The starting design is a 113-residue nanobody that sits against a HIT domain-containing protein from Pseudomonadota. All three CDRs and a little of the framework meet a surface made of target loops and helices.

Target: MASINGFNLHERLAADTLSLGRSRLCELRLMNDSTWPWVILVPMRAGIGEIYQLDEADQQRLLWESSELSRGMMVLFAGDKMNVAALGNMVPQLHLHHIVRFEGDPAWPAPVWGKQAPVAYDDAGLARVREQLAPVVAKLQS

Starting nanobody: EVQLVESGGGVVQPGGSLRLSCVASRINLSRYLIAWYRQTPGNQRDWLATITPQSDEKYADSVKGRFTVSRDNAKNTVYLQMNSLRPEDTALYYCRDFPPVYWGQGTLVTVSS

The predicted pose of the binder on its target:
């Protein structure tokens, strides 16, 4: 994907995720772990590792995109809770996780990290989840 | 269209057993987390049991020791074995893959004398 003002997606994010396209501010990435509906927003701004490093307009836009993504995902997947986190110790590029949680998921009530190896989507499951998410992604482009 | 269809419900006396089945078309259940829920009239659906692609099992306290979830990958089927049934287990039972979008009709279990 072509660079936008020097922005390039971190190679580890690219390797661990599947593209869902772009919003006005972000690359949208599906975590390749079918255990949870898990979408990552990556603001397309070079040199940004923390939310406070974005200018105020971009911070406001990120919050709106995160909130609308969360709303859409909770409805689509009938979640019990949305987990939202930015965890940058291994991948310093700013990326904001959105994970639909449900009672009885394998990690409940703990965070999802470190519980099990990821289970990759197969072609059918990936096509299904991309189709489900498409209207939400489209809304974020406005 | 992917569908999960529950079956195996019926009427059973207290202390009896039933095995419920959850059969999928067009999606490979061995690749996804499958969860069982139940619902009584006027109440939210309660989570009962989960089986992961790795065959790890998790149970709600209310059914632990009485219910067992299992999988037969060759038949693309997940089972809920329900033993030592009680009248309070009377409910409509559902299976779901995660992430689910729709609830099916479920299978009715009635535990009564």
């Amino acid at each position: 994907m072509a660079s936008i003002n020097g922005f390039n997606l971190h190679e580890r994010l690219a390797a661990d995720t599947l593209s869902l396209g772009r919003s006005r501010l972000c690359e949208l990435r599906l975590m390749n772990d079918s255990t949870w509906p898990w979408v990552i927003l990556v603001p397309m701004r070079a040199g940004i590792g923390e939310i406070y490093q974005l200018d105020e307009a971009d911070q406001q836009r990120l919050l709106w995109e995160s909130s609308e993504l969360s709303r859409g995902m909770m409805v689509l997947f009938a979640g019990d809770k949305m987990n939202v986190a930015a965890l940058g110790n291994m991948v310093p590029q700013l990326h904001l996780h959105h994970i639909v949680r449900f009672e009885g998921d394998p990690a409940w009530p703990a965070p999802v990290w470190g519980k099990q190896a990821p289970v990759a989507y197969d072609d059918a499951g990936l096509a299904r989840v991309r189709e489900q998410l498409a209207p939400v992604v489209a809304k974020l482009q406005s | 269209e992917v569908q999960l269809v529950e079956s195996g419900g019926g009427v059973v006396q207290p202390g009896g057993s039933l095995r419920l089945s959850c059969v999928a078309s067009r999606i490979n259940l061995s690749r996804y987390l499958i969860a069982w829920y139940r619902q009584t009239p006027g109440n939210q659906r309660d989570w009962l049991a989960t089986i992961t692609p790795q065959s790890d099992e998790k149970y709600a306290d209310s059914v632990k020791g009485r219910f067992t979830v299992s999988r037969d990958n060759a038949k693309n089927t997940v089972y809920l074995q329900m033993n030592s049934l009680r009248p309070e287990d009377t409910a409509l039972y559902y299976c779901r893959d995660f992430p689910p979008v729709y609830w099916g009709q479920g299978t009715l279990v009635t535990v009564s004398s």

Every complex here is modeled, and each binding outcome is a prediction drawn from those models, not a measurement. Numbering is sequential along each chain, and residues are the nanobody's unless marked as the target's.

CDR1 hydrogen-bonds to target A120 and D122, CDR2 follows the backbone of target G104, D105 and W108, and CDR3 reaches target P37, F77, F102 and R128. Each step changes the template, meaning the best design so far.

Step 1 is N28T/T50R. N28 in CDR1 has no stable contact, while T50 in CDR2 hydrogen-bonds to the backbone of target G104. The pair is predicted to destabilize the complex severely and is dropped. No reliable binding pose emerges. Arginine may be too long for threonine's place, though the two changes cannot be separated.

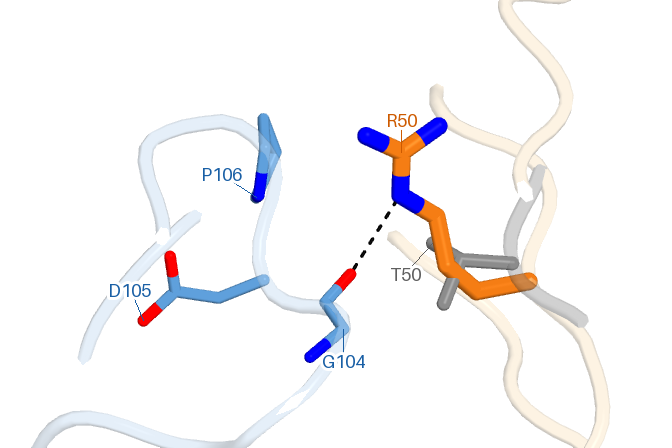
T50R near target G104, D105 and P106, with the old side chain gray, the new one orange and target residues blue. These views use one predicted model apiece and draw its polar contacts as dashes; the text counts only contacts that most of the models share.

Step 2, R96L/P100W, alters CDR3, where R96 grazes target A78 and P100 brushes target F77 and R128. This is expected to hurt greatly, so the template stands. L96 finds no lasting partner, and W100 lies against target G125 and R128. Either losing arginine or forcing a large ring against the helix could be responsible.

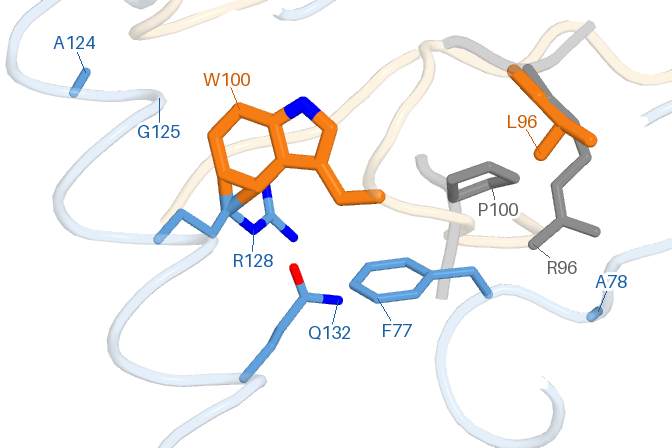
R96L and P100W with target F77, A78, G125 and R128.

In step 3, I34M/V101N, the CDR1 isoleucine has no regular target contact and the CDR3 valine only skims target L76 and Q132. The changes are expected to help, and both enter the template. M34 stays off the target, but N101 hydrogen-bonds to the backbone of target L76 and rests on target F77. R96 also gains a bond to the backbone of target A78. An amide plausibly suits this exposed backbone better than valine, although M34 may contribute indirectly.

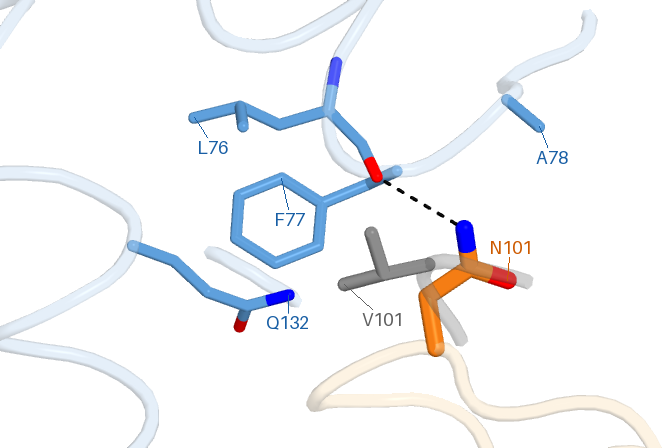
V101N beside target L76, F77, A78 and Q132.

Step 4 makes L33V/Y102W. L33 in CDR1 touches target F102 and P106, and Y102 in CDR3 leans on target R128. The prediction is a less stable complex, and neither change is kept. V33 meets target T35 and P106, and W102 stays on target R128, which loses its contacts with V2 and R26. The larger ring may disturb that neighborhood, but its effect is not isolated.

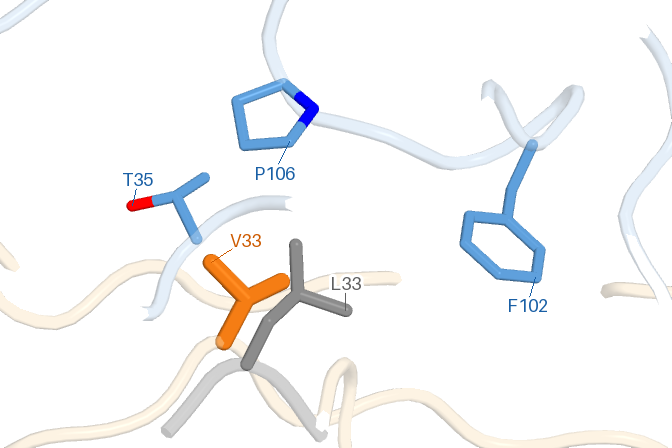
L33V among target T35, F102 and P106.

Step 5 is R31M in CDR1. R31 hydrogen-bonds to the backbone of target A120 and, through its own backbone, to target S34. Methionine is expected to hurt, so arginine stays. M31 keeps the bond to target S34 and touches target D122, while Y32 loses packing against target Y121 and D122. The likely cost is a side chain that cannot donate a hydrogen bond to this loop.

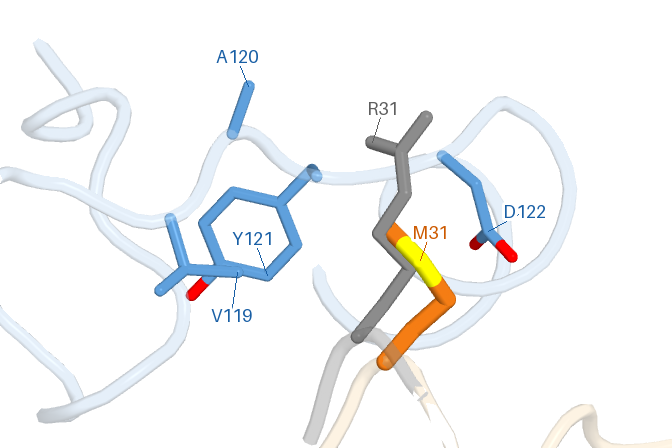
R31M along target V119, A120, Y121 and D122.

Step 6, R96F, replaces an arginine now bonded to the backbone of target F77 and A78. It is predicted to destabilize the complex and is discarded. F96 makes only glancing contact with target F77, suggesting that a nonpolar ring cannot make up for those bonds.

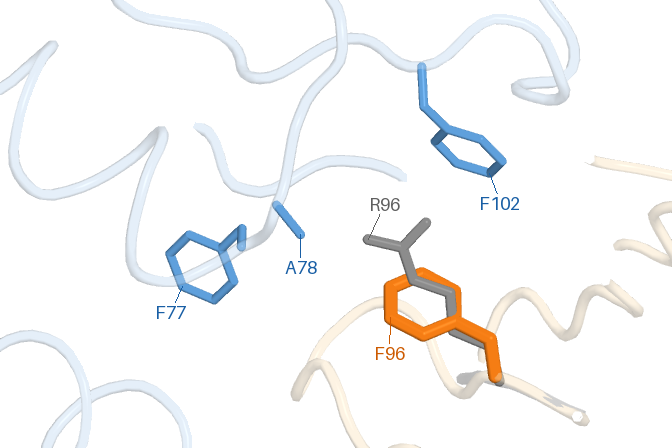
R96F with target F77, A78 and F102.

Step 7 pairs Y32F/T50D. Y32 in CDR1 lies against target S34, Y121 and D122, hydrogen-bonding to the last, while T50 holds the backbone of target G104. Strong destabilization is predicted, and the template is unchanged. The nanobody adopts a different pose, with F32 on target F102 and D50 in a salt bridge with target R128. Aspartate may be unwelcome at its original site, near the acidic target E103 and D105.

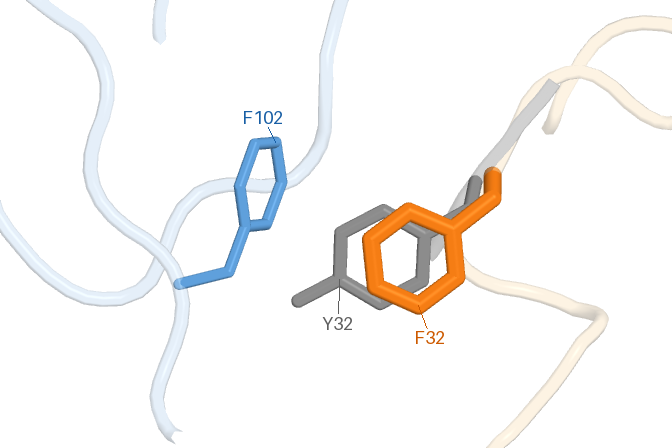
Y32F near target F102, with the old binder laid onto the new pose.

Step 8 is P100L, at a CDR3 proline whose backbone hydrogen-bonds to target Q132. Leucine is predicted to stabilize the complex and joins the template. The backbone bond persists, and the gains appear in CDR1: N28 bonds to target D122, while R31 touches target V119 and bonds to the backbone of target Y121. V2 and R26 let go of target R128. Local contacts do not explain the result; removing proline's constraint may let the nanobody settle differently.

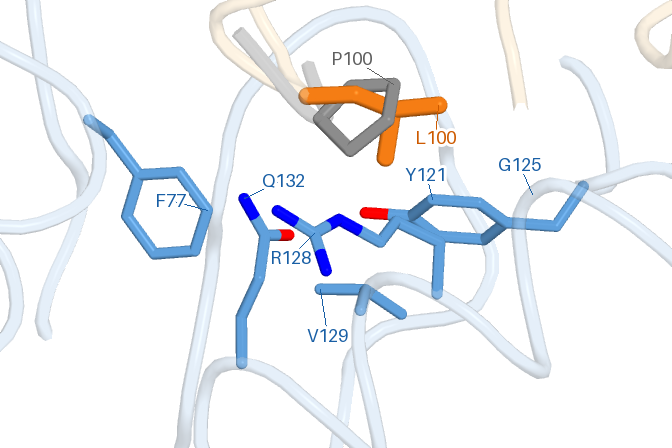
P100L with target F77, R128, V129 and Q132.

In step 9, L33V/F98L, L33 starts against target F102, D105 and P106, and F98 in CDR3 against target W36, P37, V100, R101 and F102. Together the changes are expected to help, and both are carried forward. V33 contacts target T35 and P106, and L98 contacts target F102 and D105. R96 now reaches target F102, and P99 target T35. Smaller hydrophobic side chains may let their neighbors close in. Since L33V also features in step 4, its value may depend on what accompanies it.

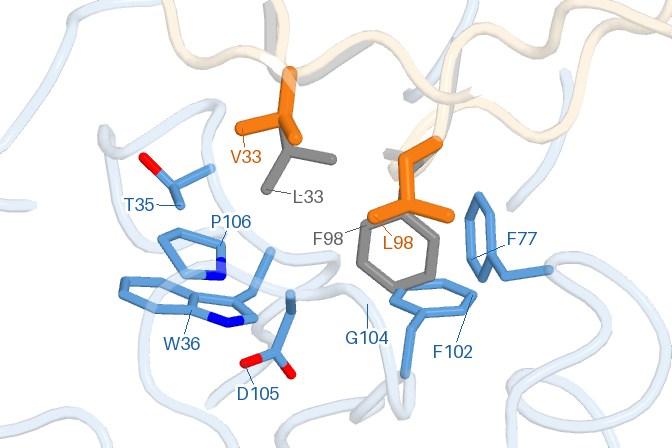
L33V and F98L among target T35, W36, F102, D105 and P106.

Step 10, T50K, changes only the threonine bonded to the backbone of target G104. It is expected to hurt badly and is set aside. The pose shifts, K50 forms a salt bridge with target D80, and R31 loses its bonds to target S34, A120 and Y121. With steps 1 and 7, this suggests that position 50 needs a small, uncharged side chain.

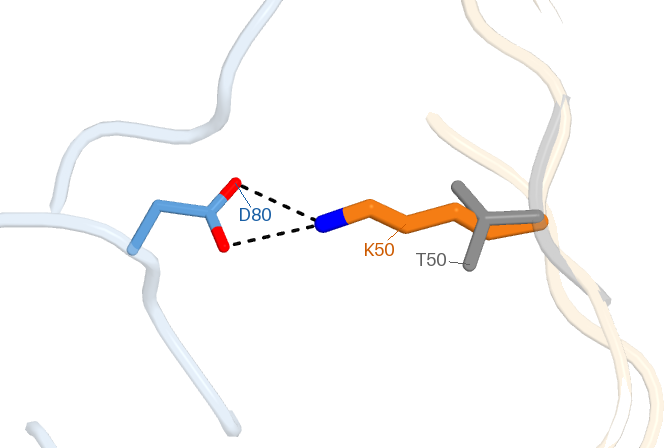
T50K and target D80, with the old binder laid onto the new pose.

Step 11 is R31W/P99Q. R31 bonds to the backbone of target A120 and Y121, and P99 in CDR3 nestles along target S34 to P37. The complex is predicted to be far less stable, so both original residues stay. W31 lies along target A120 to D122 without arginine's bonds there. Q99 bonds to target Y121 but leaves target T35 and W36. Either loss could outweigh the new contacts.

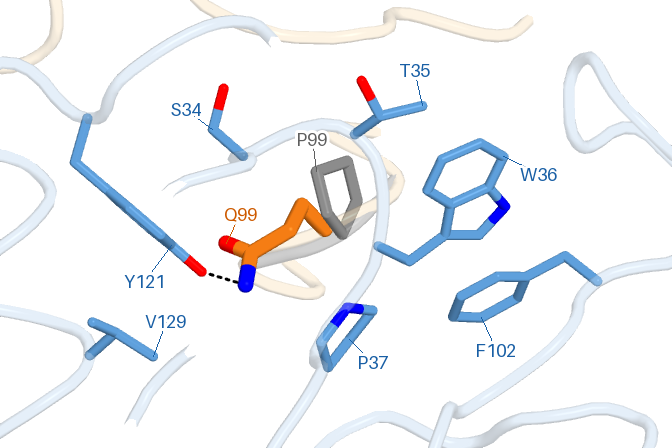
P99Q with target S34, T35, W36, P37 and Y121.

Step 12 takes R96L alone, removing an arginine that bonds to the backbone of target F77 and A78 and touches target F102. This is expected to hurt and is not retained. L96 has no persistent contact. As with phenylalanine, the probable cause is the loss of a long hydrogen-bond donor.

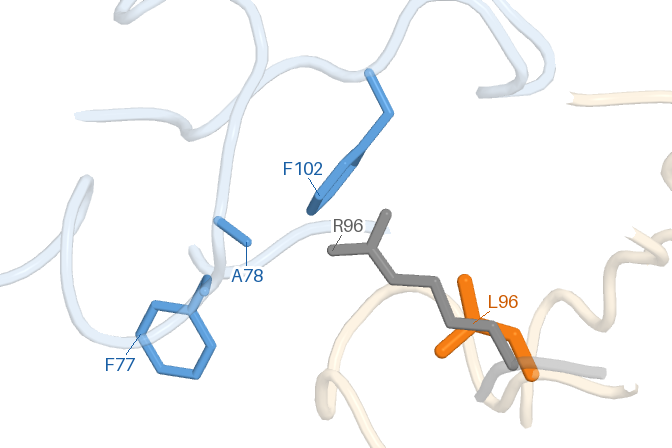
R96L beside target F77, A78 and F102.

Step 13 makes Y32F/L98P. Y32 contacts target S34 and Y121 and bonds to target D122, while L98 touches target F102 and D105. Predicted stability is about the same, and the template stands. F32 sits against target S34, Y121 and G125, and P98 keeps only target F102. The tyrosine hydroxyl seems dispensable here, pointing to T50D as the likelier problem in step 7.

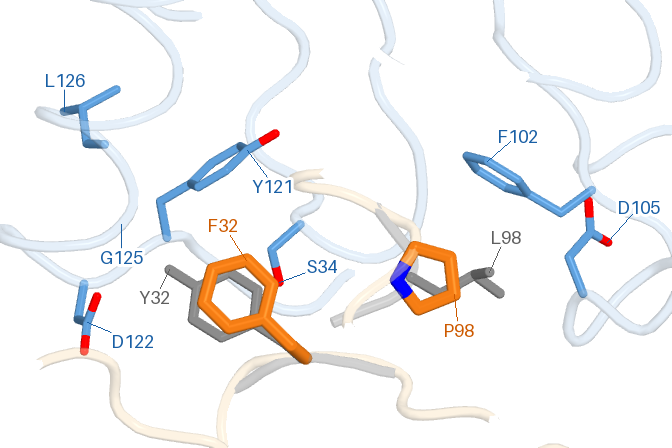
Y32F and L98P with target S34, F102, D105, Y121 and D122.

Step 14, Y102F, removes the hydroxyl from the ring resting on target R128. It is expected neither to help nor to hurt, and tyrosine remains. Phenylalanine makes the same contact, so the ring probably does the work.

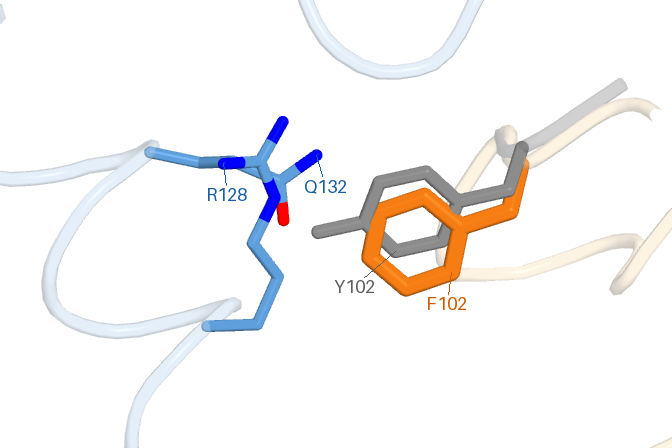
Y102F next to target R128 and Q132.

Step 15 is L98I/L100S. L98 contacts target F102 and D105, while L100 touches target V129 and bonds through its backbone to target Q132. The pair is predicted to destabilize the complex and is dropped. I98 retains only target F102, and S100 keeps the backbone bond but loses target V129. Because step 13 tolerates a similar loss at position 98, serine is the likelier cause, though this is not isolated.

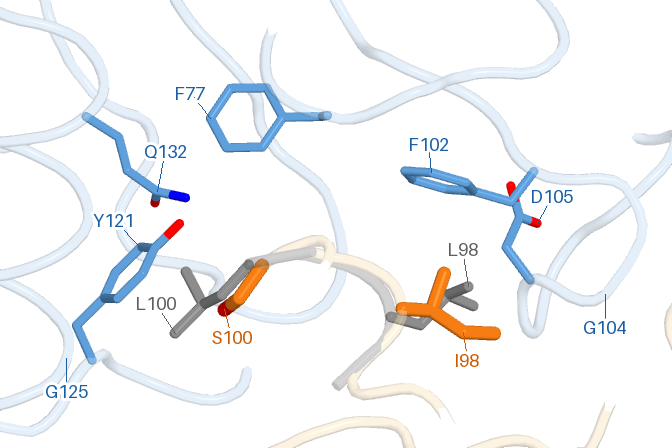
L98I and L100S with target F77, F102, D105 and Q132.

The best design overall carries L33V/I34M/F98L/P100L/V101N. It is predicted to form a far more stable complex than the start, with a confidently modeled interface.

Final nanobody: EVQLVESGGGVVQPGGSLRLSCVASRINLSRYVMAWYRQTPGNQRDWLATITPQSDEKYADSVKGRFTVSRDNAKNTVYLQMNSLRPEDTALYYCRDLPLNYWGQGTLVTVSS

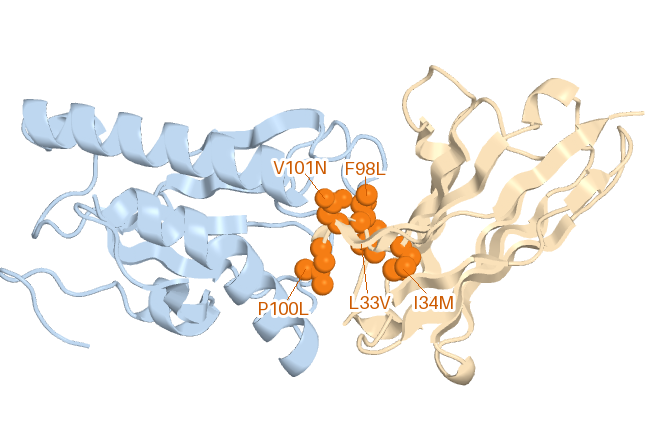
The whole final complex, with the target pale blue, the binder pale orange and side chains that differ from the start as orange spheres.

Against this target, the predictions favor hydrogen bonds to exposed backbone. Long donors suit R31, at target A120 and Y121, and R96, at target F77 and A78. Smaller neutral polar residues suit T50, at target G104, and probably N101, at target L76. K58 also bonds to target backbone but is untested.

Between these anchors, the models favor modest hydrophobic side chains at 33 and 98, the existing proline at 99, leucine at 100, and tyrosine or phenylalanine at 32 and 102. They disfavor hydrophobic replacements for R31 or R96 and charge at 50, even when a new salt bridge forms. Tryptophan at 100 or 102, glutamine at 99 and serine at 100 also look unfavorable, though each appears only alongside another change.